Tuning an antibody Fv against a YceI family protein

The target, a YceI family protein from Actinomycetes: MATTMAVDGTWTIKFKTPGGERQADLVFKTDGETLTGTFDNAELHDGRTDGKELSFKAQLTAPFKVKIKASATVEGDAITGKAKAGIMTIAFAGARKTR

The starting Fv: VH: EVKLVESGGGLVKLGGSLKLSCAASGFDFQKSRMSWVRQTPEKRLELVAAINKDGSKTYYPDTVKGLFTISRDNAKNTLYLQMSRLKSEDTALYYCTRLAKGFFGLYLIQYWGQGTSVTVSS VL: DIVLTQSTSSLSASLGDRVTITCRASQDVIFVLSWYQQRPDGTVKLLIYYADQLNSGVPSRFSGSGSGTDYSLTITNLEQEDIATYFCQQSYGSSPWTFGGGTKLEIK

Predicted structure:
Amino acid sequence: MATTMAVDGTWTIKFKTPGGERQADLVFKTDGETLTGTFDNAELHDGRTDGKELSFKAQLTAPFKVKIKASATVEGDAITGKAKAGIMTIAFAGARKTR
Amino acid sequence: EVKLVESGGGLVKLGGSLKLSCAASGFDFQKSRMSWVRQTPEKRLELVAAINKDGSKTYYPDTVKGLFTISRDNAKNTLYLQMSRLKSEDTALYYCTRLAKGFFGLYLIQYWGQGTSVTVSS
Amino acid sequence: DIVLTQSTSSLSASLGDRVTITCRASQDVIFVLSWYQQRPDGTVKLLIYYADQLNSGVPSRFSGSGSGTDYSLTITNLEQEDIATYFCQQSYGSSPWTFGGGTKLEIK
């Protein structure tokens, strides 16, 4: 049985955009199957996890409102996933942030 | 309310020079990337210059590189476009625009001014 | 440079109609496509960004769609205030921003 603590913490992800590579932080906190936290500065909502697979939504509000849906897989200290904004989908990958 | 008010347009002779100004209010000008977009008499829109928030980086398309200079005075909340050696194809309505960086790190045009008209005549 | 083609330069429709304005790109712009409304007085507003995201304050009768090289702007329940010229614009990559040639919408 995978533990939900495997996803808790801060992750730094990178994603390629048409304008170049970008970086953001994901902060995850789990309570059972419920995933909360932030994507960059936006709070997560509708977050779910089984300790390996993740899904969540977030709304970026400034300067442009963007609703995103994301799904990801955590394996050890690595994370890979996709973020969808409307019809746009961007793949991302990253690792658990070390101090 | 965001306002961008262009001025300094007018009639100018072929080969002449003109400096456009854009007075900005209703937002934090010194944190905003800005640009100039022109609309030709044929109604085509073209980006002609862009500048980052502190003025250290600029962009120009090849059509105006070396001829136009974008600049800003953050203390006066004012954007400028210096145009030199003007040609008939520079006749256009010149818009001041405010850019904003979207989620994917790309800049988008968020606000447009009213435009100031430049007519280059022989 | 990425060329954007709006194949229809002028369009007439009636109040209450549904209209669709198209924009074709010379290469994939990966959804980094915006739509602007230019009113007859010259006022320009951002309507849609990232192909289908509605800007704040824009009525929900406006919508965007598309992928790859083919994009469209749809206006439903057409109103008098929608008399304008509509431009698509791409901001993909390090390439210069380019605009479509515009589609002028008139109401009969």

Numbering runs sequentially along each chain. Antibody residues carry VH or VL, and unprefixed residues belong to the target. Every structure and binding effect here comes from a model's predictions, with nothing measured.

The site combines strands and loops. From CDR-H3, VH F103 and VH F104 lie against strand residues including F15, F39, L60 and M88. Both chains meet the loops at P18 and F64, while VL covers I87. Each mutant is compared with the working design, the best so far.

1. Q: What happens with VH F103W, VL Y50V and VL D52F together? A: The mutant ranks far worse. Originally VH F103 sits against F15, F39 and L60, VL Y50 against V66, and VL D52 against G86 and I87. The mutant has no reliable pose, and any of the three mutations could be responsible.

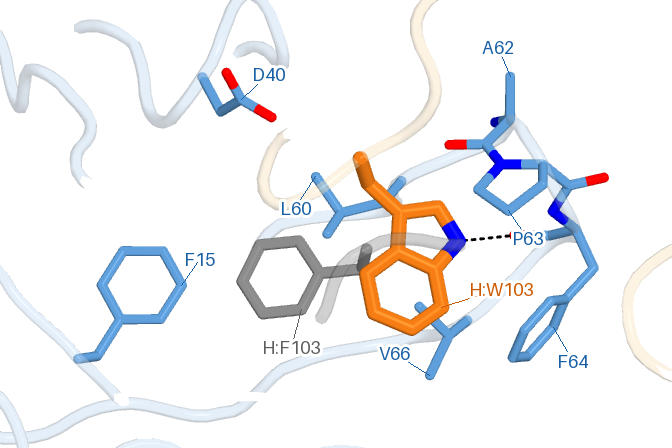
VH F103W near F15, L60 and F64, with the old side chain gray, the new one orange and target residues blue. Here and below, any dashes link polar atoms that lie close in one sampled model; the text follows the consensus of the predictions, so the two can differ.

2. Q: What about VL D52S alone? A: It ranks far worse, with no dependable placement on the target. The aspartate in CDR-L2 touches G86 and I87 and hydrogen bonds to the I87 backbone. Serine may be too short to do the same.

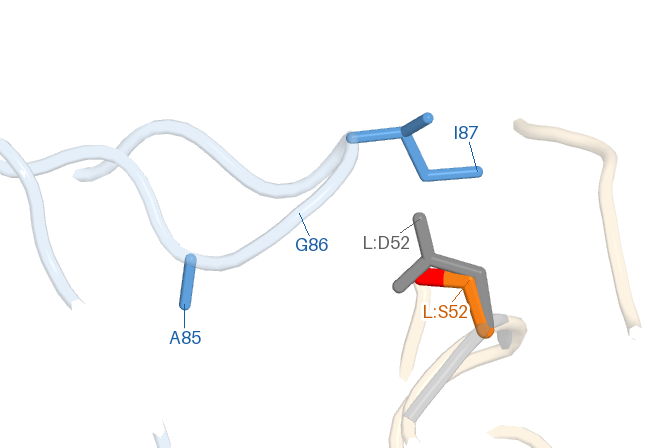
VL D52S, laid onto the working design's pose, beside A85, G86 and I87.

3. Q: How do VH A100Y, VH L106F and VL N55R fare? A: Together they rank far worse. VH A100 rests on P63 and F64, VH L106 rests on P18 and G19, and VL N55 has no lasting contact. The aromatic rings might crowd these loops, but the mutant's pose is too uncertain to tell.

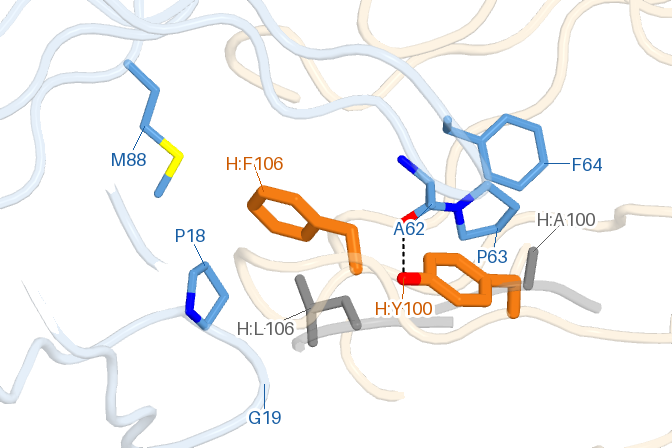
VH A100Y and VH L106F with P18, G19, P63 and F64.

4. Q: What does VH L106V do? A: The ranking stays about level, and leucine is kept. Valine gives up G19 but still meets P18, so a smaller nonpolar side chain seems sufficient here.

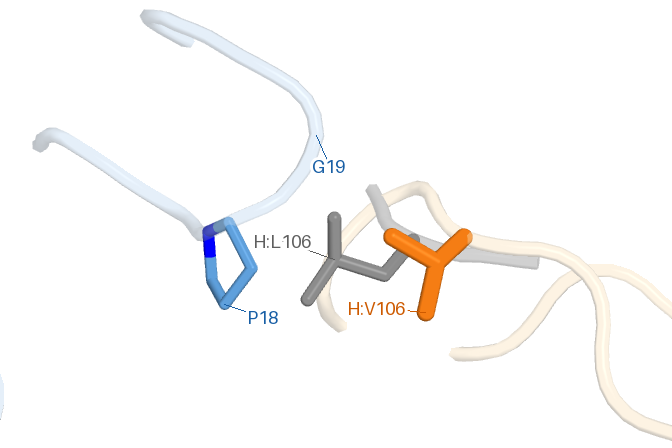
VH L106V beside P18 and G19.

5. Q: How does VL D52N compare? A: This mutant ranks far worse and cannot be placed confidently. Asparagine is about the size of aspartate, so length alone does not explain the serine result. In this design, the carboxylate's hydrogen bond to the I87 backbone may be what matters.

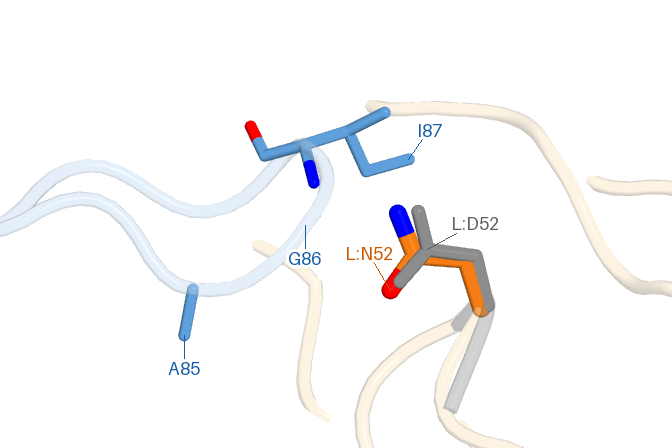
VL D52N, laid onto the working design's pose, near A85, G86 and I87.

6. Q: What comes of VH K101M, VH G105L and VL S95L? A: They rank better and enter the working design. Methionine removes a positive charge close to R22 and only grazes P63. VH L105 trades glycine's backbone hydrogen bond to R22 for packing against G19, G20 and R22, while VL 95 still has no steady contact. VH F103 gains R22, whereas VL I30 loses P18 and VL A51 loses I87. Less repulsion and added packing are both plausible causes.

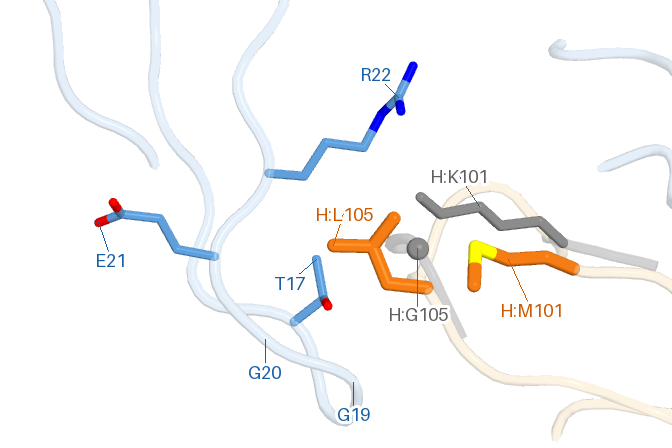
VH G105L and VH K101M with G19, G20 and R22.

7. Q: Where do VH A100W, VH F104W and VH L105Y lead? A: The result ranks far worse, without a trustworthy pose. VH F104 normally nestles among T17, V66, M88 and I90, its backbone hydrogen bonding to T17 and G19. All three mutations add bulk at existing contacts, so crowding is a reasonable guess.

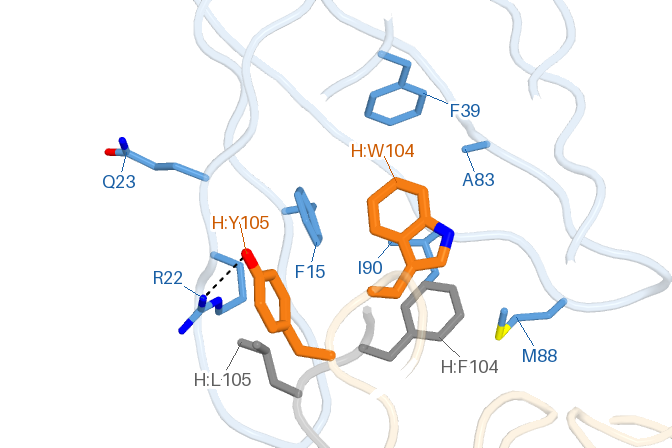
VH F104W and VH L105Y near F15, R22, M88 and I90.

8. Q: And VH F104H with VL Y49F and VL Y50A? A: These rank far worse, and no clear pose emerges. Histidine brings polarity to a largely nonpolar patch, phenylalanine lacks the hydroxyl that presumably bonds to the K65 backbone, and alanine offers V66 little surface. Their effects cannot be separated.

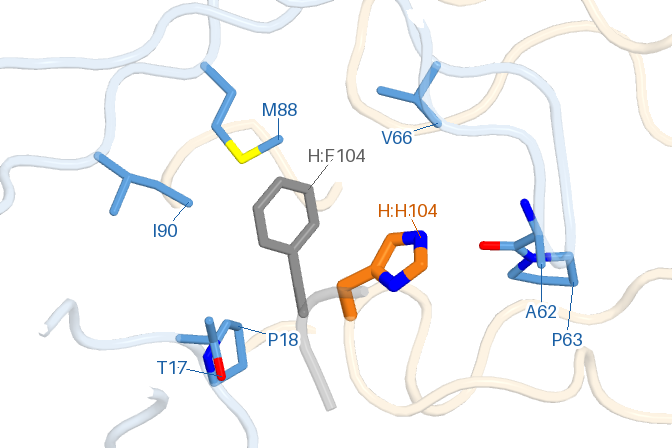
VH F104H with T17, V66, M88 and I90.

9. Q: What follows from VH L108I, VL Q53S and VL W97F? A: The mutant ranks better and becomes the working design. VH I108 keeps leucine's contact with F64. Serine drops glutamine's glancing contacts around K65 and G86, and VL 97 has no steady contact either way. Meanwhile VH F103 reaches I68 and A85, and VL Y50 reaches F64. The Fv may sit more snugly, though no single mutation can be credited.

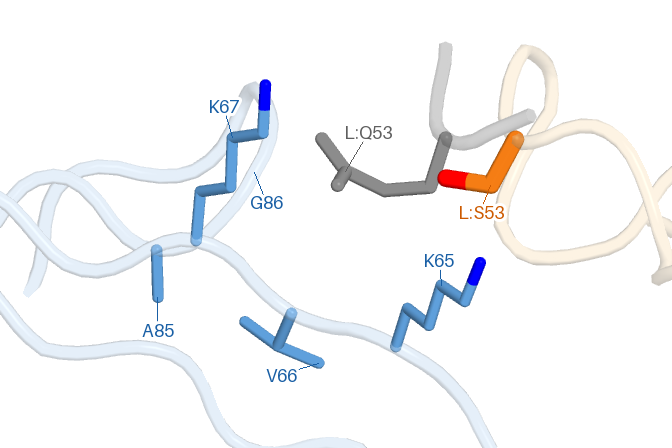
VL Q53S beside K65, V66, K67 and G86.

10. Q: What is the effect of VH L106E? A: It ranks worse. Glutamate loses leucine's packing on P18 and G19, although VL I30 picks up M88. Since valine is tolerated, this loop probably prefers a nonpolar neighbor to a charged one.

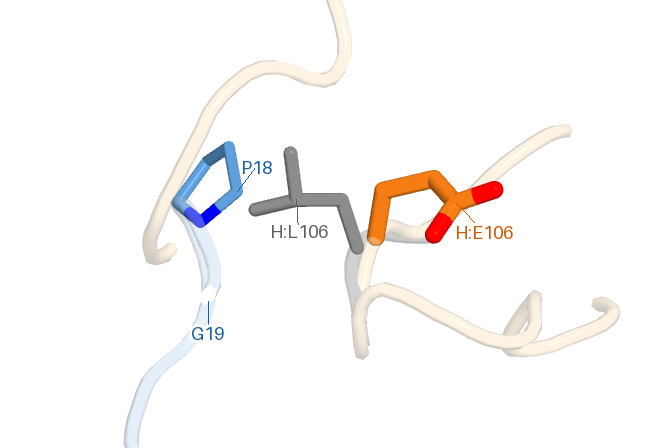
VH L106E next to P18 and G19.

11. Q: How do VH L105R, VL Y49M and VL Y50L turn out? A: The combination ranks far worse, leaving the pose unresolved. Arginine replaces a leucine lying against R22 and could repel it, but the tyrosines covering F64 and V66 disappear too, so the cause remains open.

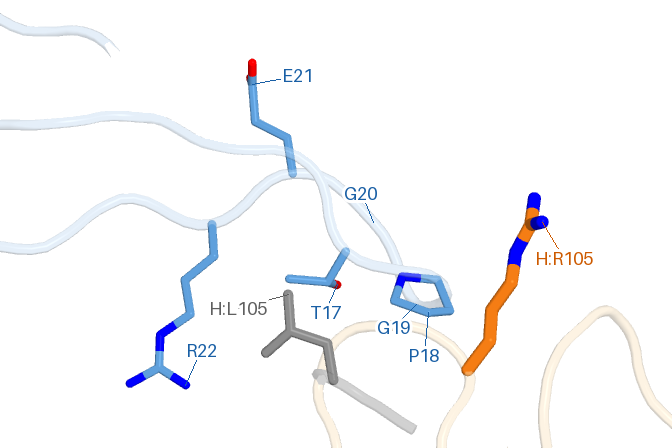
VH L105R, laid onto the working design's pose, with G19, G20 and R22.

12. Q: What does the framework mutation VL Y49V bring? A: It ranks better and is carried forward. Valine keeps the F64 contact but loses tyrosine's hydrogen bond to the K65 backbone. VL S53 now makes that bond, and VL L46 joins in against F64. Removing the large ring apparently lets these neighbors close in.

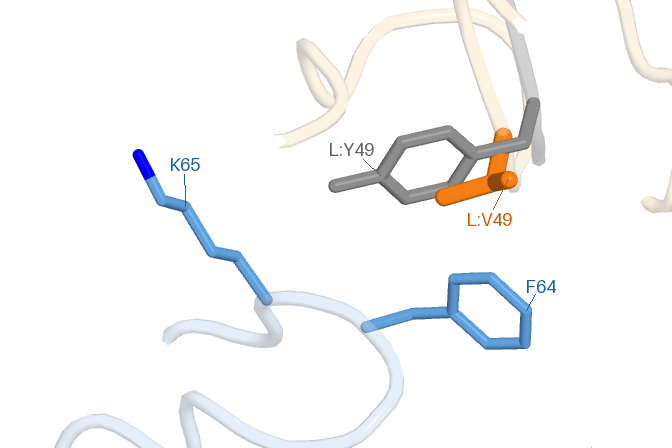
VL Y49V beside F64 and K65.

13. Q: What about VH L106V, this time with VL V32L and VL Y92L? A: This set ranks better, and all three are adopted. VL L32 stays on P18, VL L92 loses tyrosine's contact with it, and VH V106 leaves P18 and just brushes G19. With packing lost on balance, the contacts do not explain the gain.

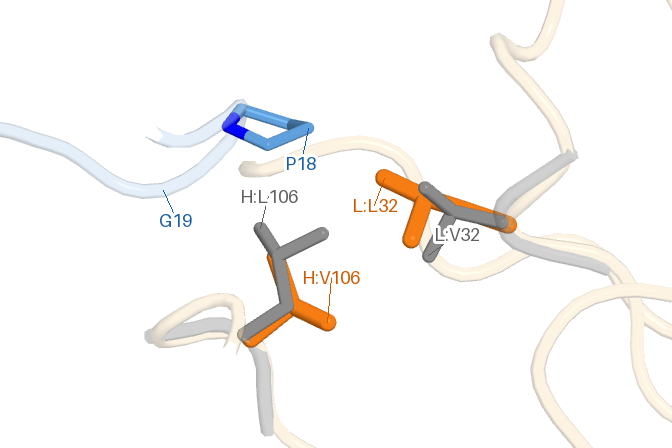
VH L106V and VL V32L with P18 and G19.

14. Q: How does VL V29I, in CDR-L1, perform? A: It ranks much the same and is not kept. Neither side chain steadily touches the target. VL I30 regains P18 while VH F104 loses its packing on T17, perhaps an even trade.

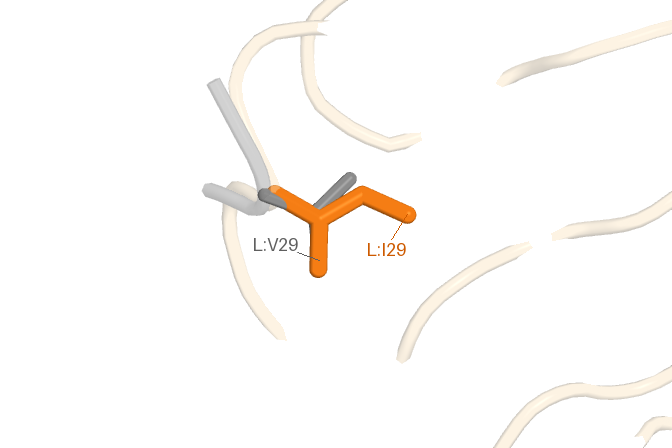
VL V29I, with no target residue close enough to draw.

15. Q: What results from VH L105T, VH Q110I and VL D52V? A: The mutant ranks worse. Threonine hydrogen bonds to T17 and keeps G19 but loses G20 and R22. VH I110 meets F64 as glutamine does, and VL V52 loses aspartate's contact with I87. Packing of VH F104 on T17 and VL L46 on F64 also goes. These losses may together outweigh the new bond.

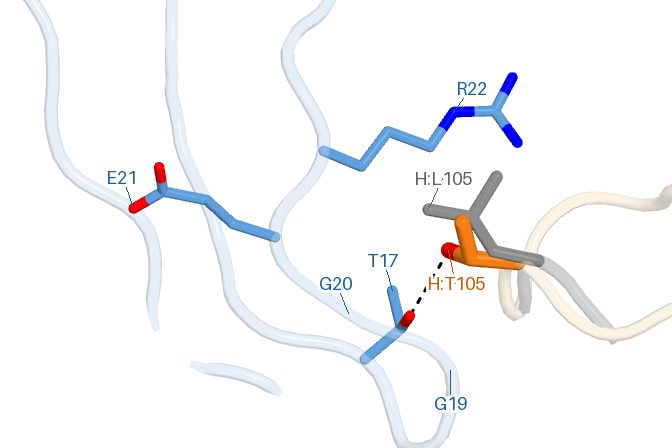
VH L105T with T17, G19, G20 and R22.

The best design overall is mutant 13, which ranks far better than the start and has a confidently predicted interface. It carries K101M, G105L, L106V and L108I in VH, and V32L, Y49V, Q53S, Y92L, S95L and W97F in VL.

Its sequence: VH: EVKLVESGGGLVKLGGSLKLSCAASGFDFQKSRMSWVRQTPEKRLELVAAINKDGSKTYYPDTVKGLFTISRDNAKNTLYLQMSRLKSEDTALYYCTRLAMGFFLVYIIQYWGQGTSVTVSS VL: DIVLTQSTSSLSASLGDRVTITCRASQDVIFLLSWYQQRPDGTVKLLIVYADSLNSGVPSRFSGSGSGTDYSLTITNLEQEDIATYFCQQSLGSLPFTFGGGTKLEIK

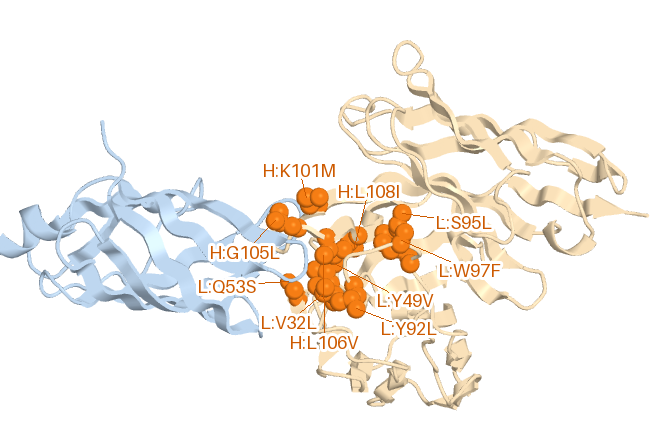
The final complex, with the target pale blue, the binder pale orange and side chains that differ from the start as orange spheres.

What does this target want? The predictions favor a mostly nonpolar interface centered on VH F103, against F15, F39, L60 and I68, and VH F104, against V66 and M88, with backbone hydrogen bonds to T17, G19 and R22. Both phenylalanines are only ever replaced in combination, so their necessity is inferred.

Around them, the favored design puts leucine at VH 105 along G19, G20 and R22, and covers P18 with VL F31 and VL L32. It surrounds F64 with VH A100, VH I108, VH Q110, VL L46, VL Y50 and a compact valine at VL 49, while VL S53 bonds to the K65 backbone. Aspartate is preferred at VL 52 beside I87, even though its early hydrogen bond does not persist.

The predictions argue against replacing that aspartate or putting glutamate at VH 106. More tentatively, they discourage positive charge near R22 and extra aromatic bulk in CDR-H3.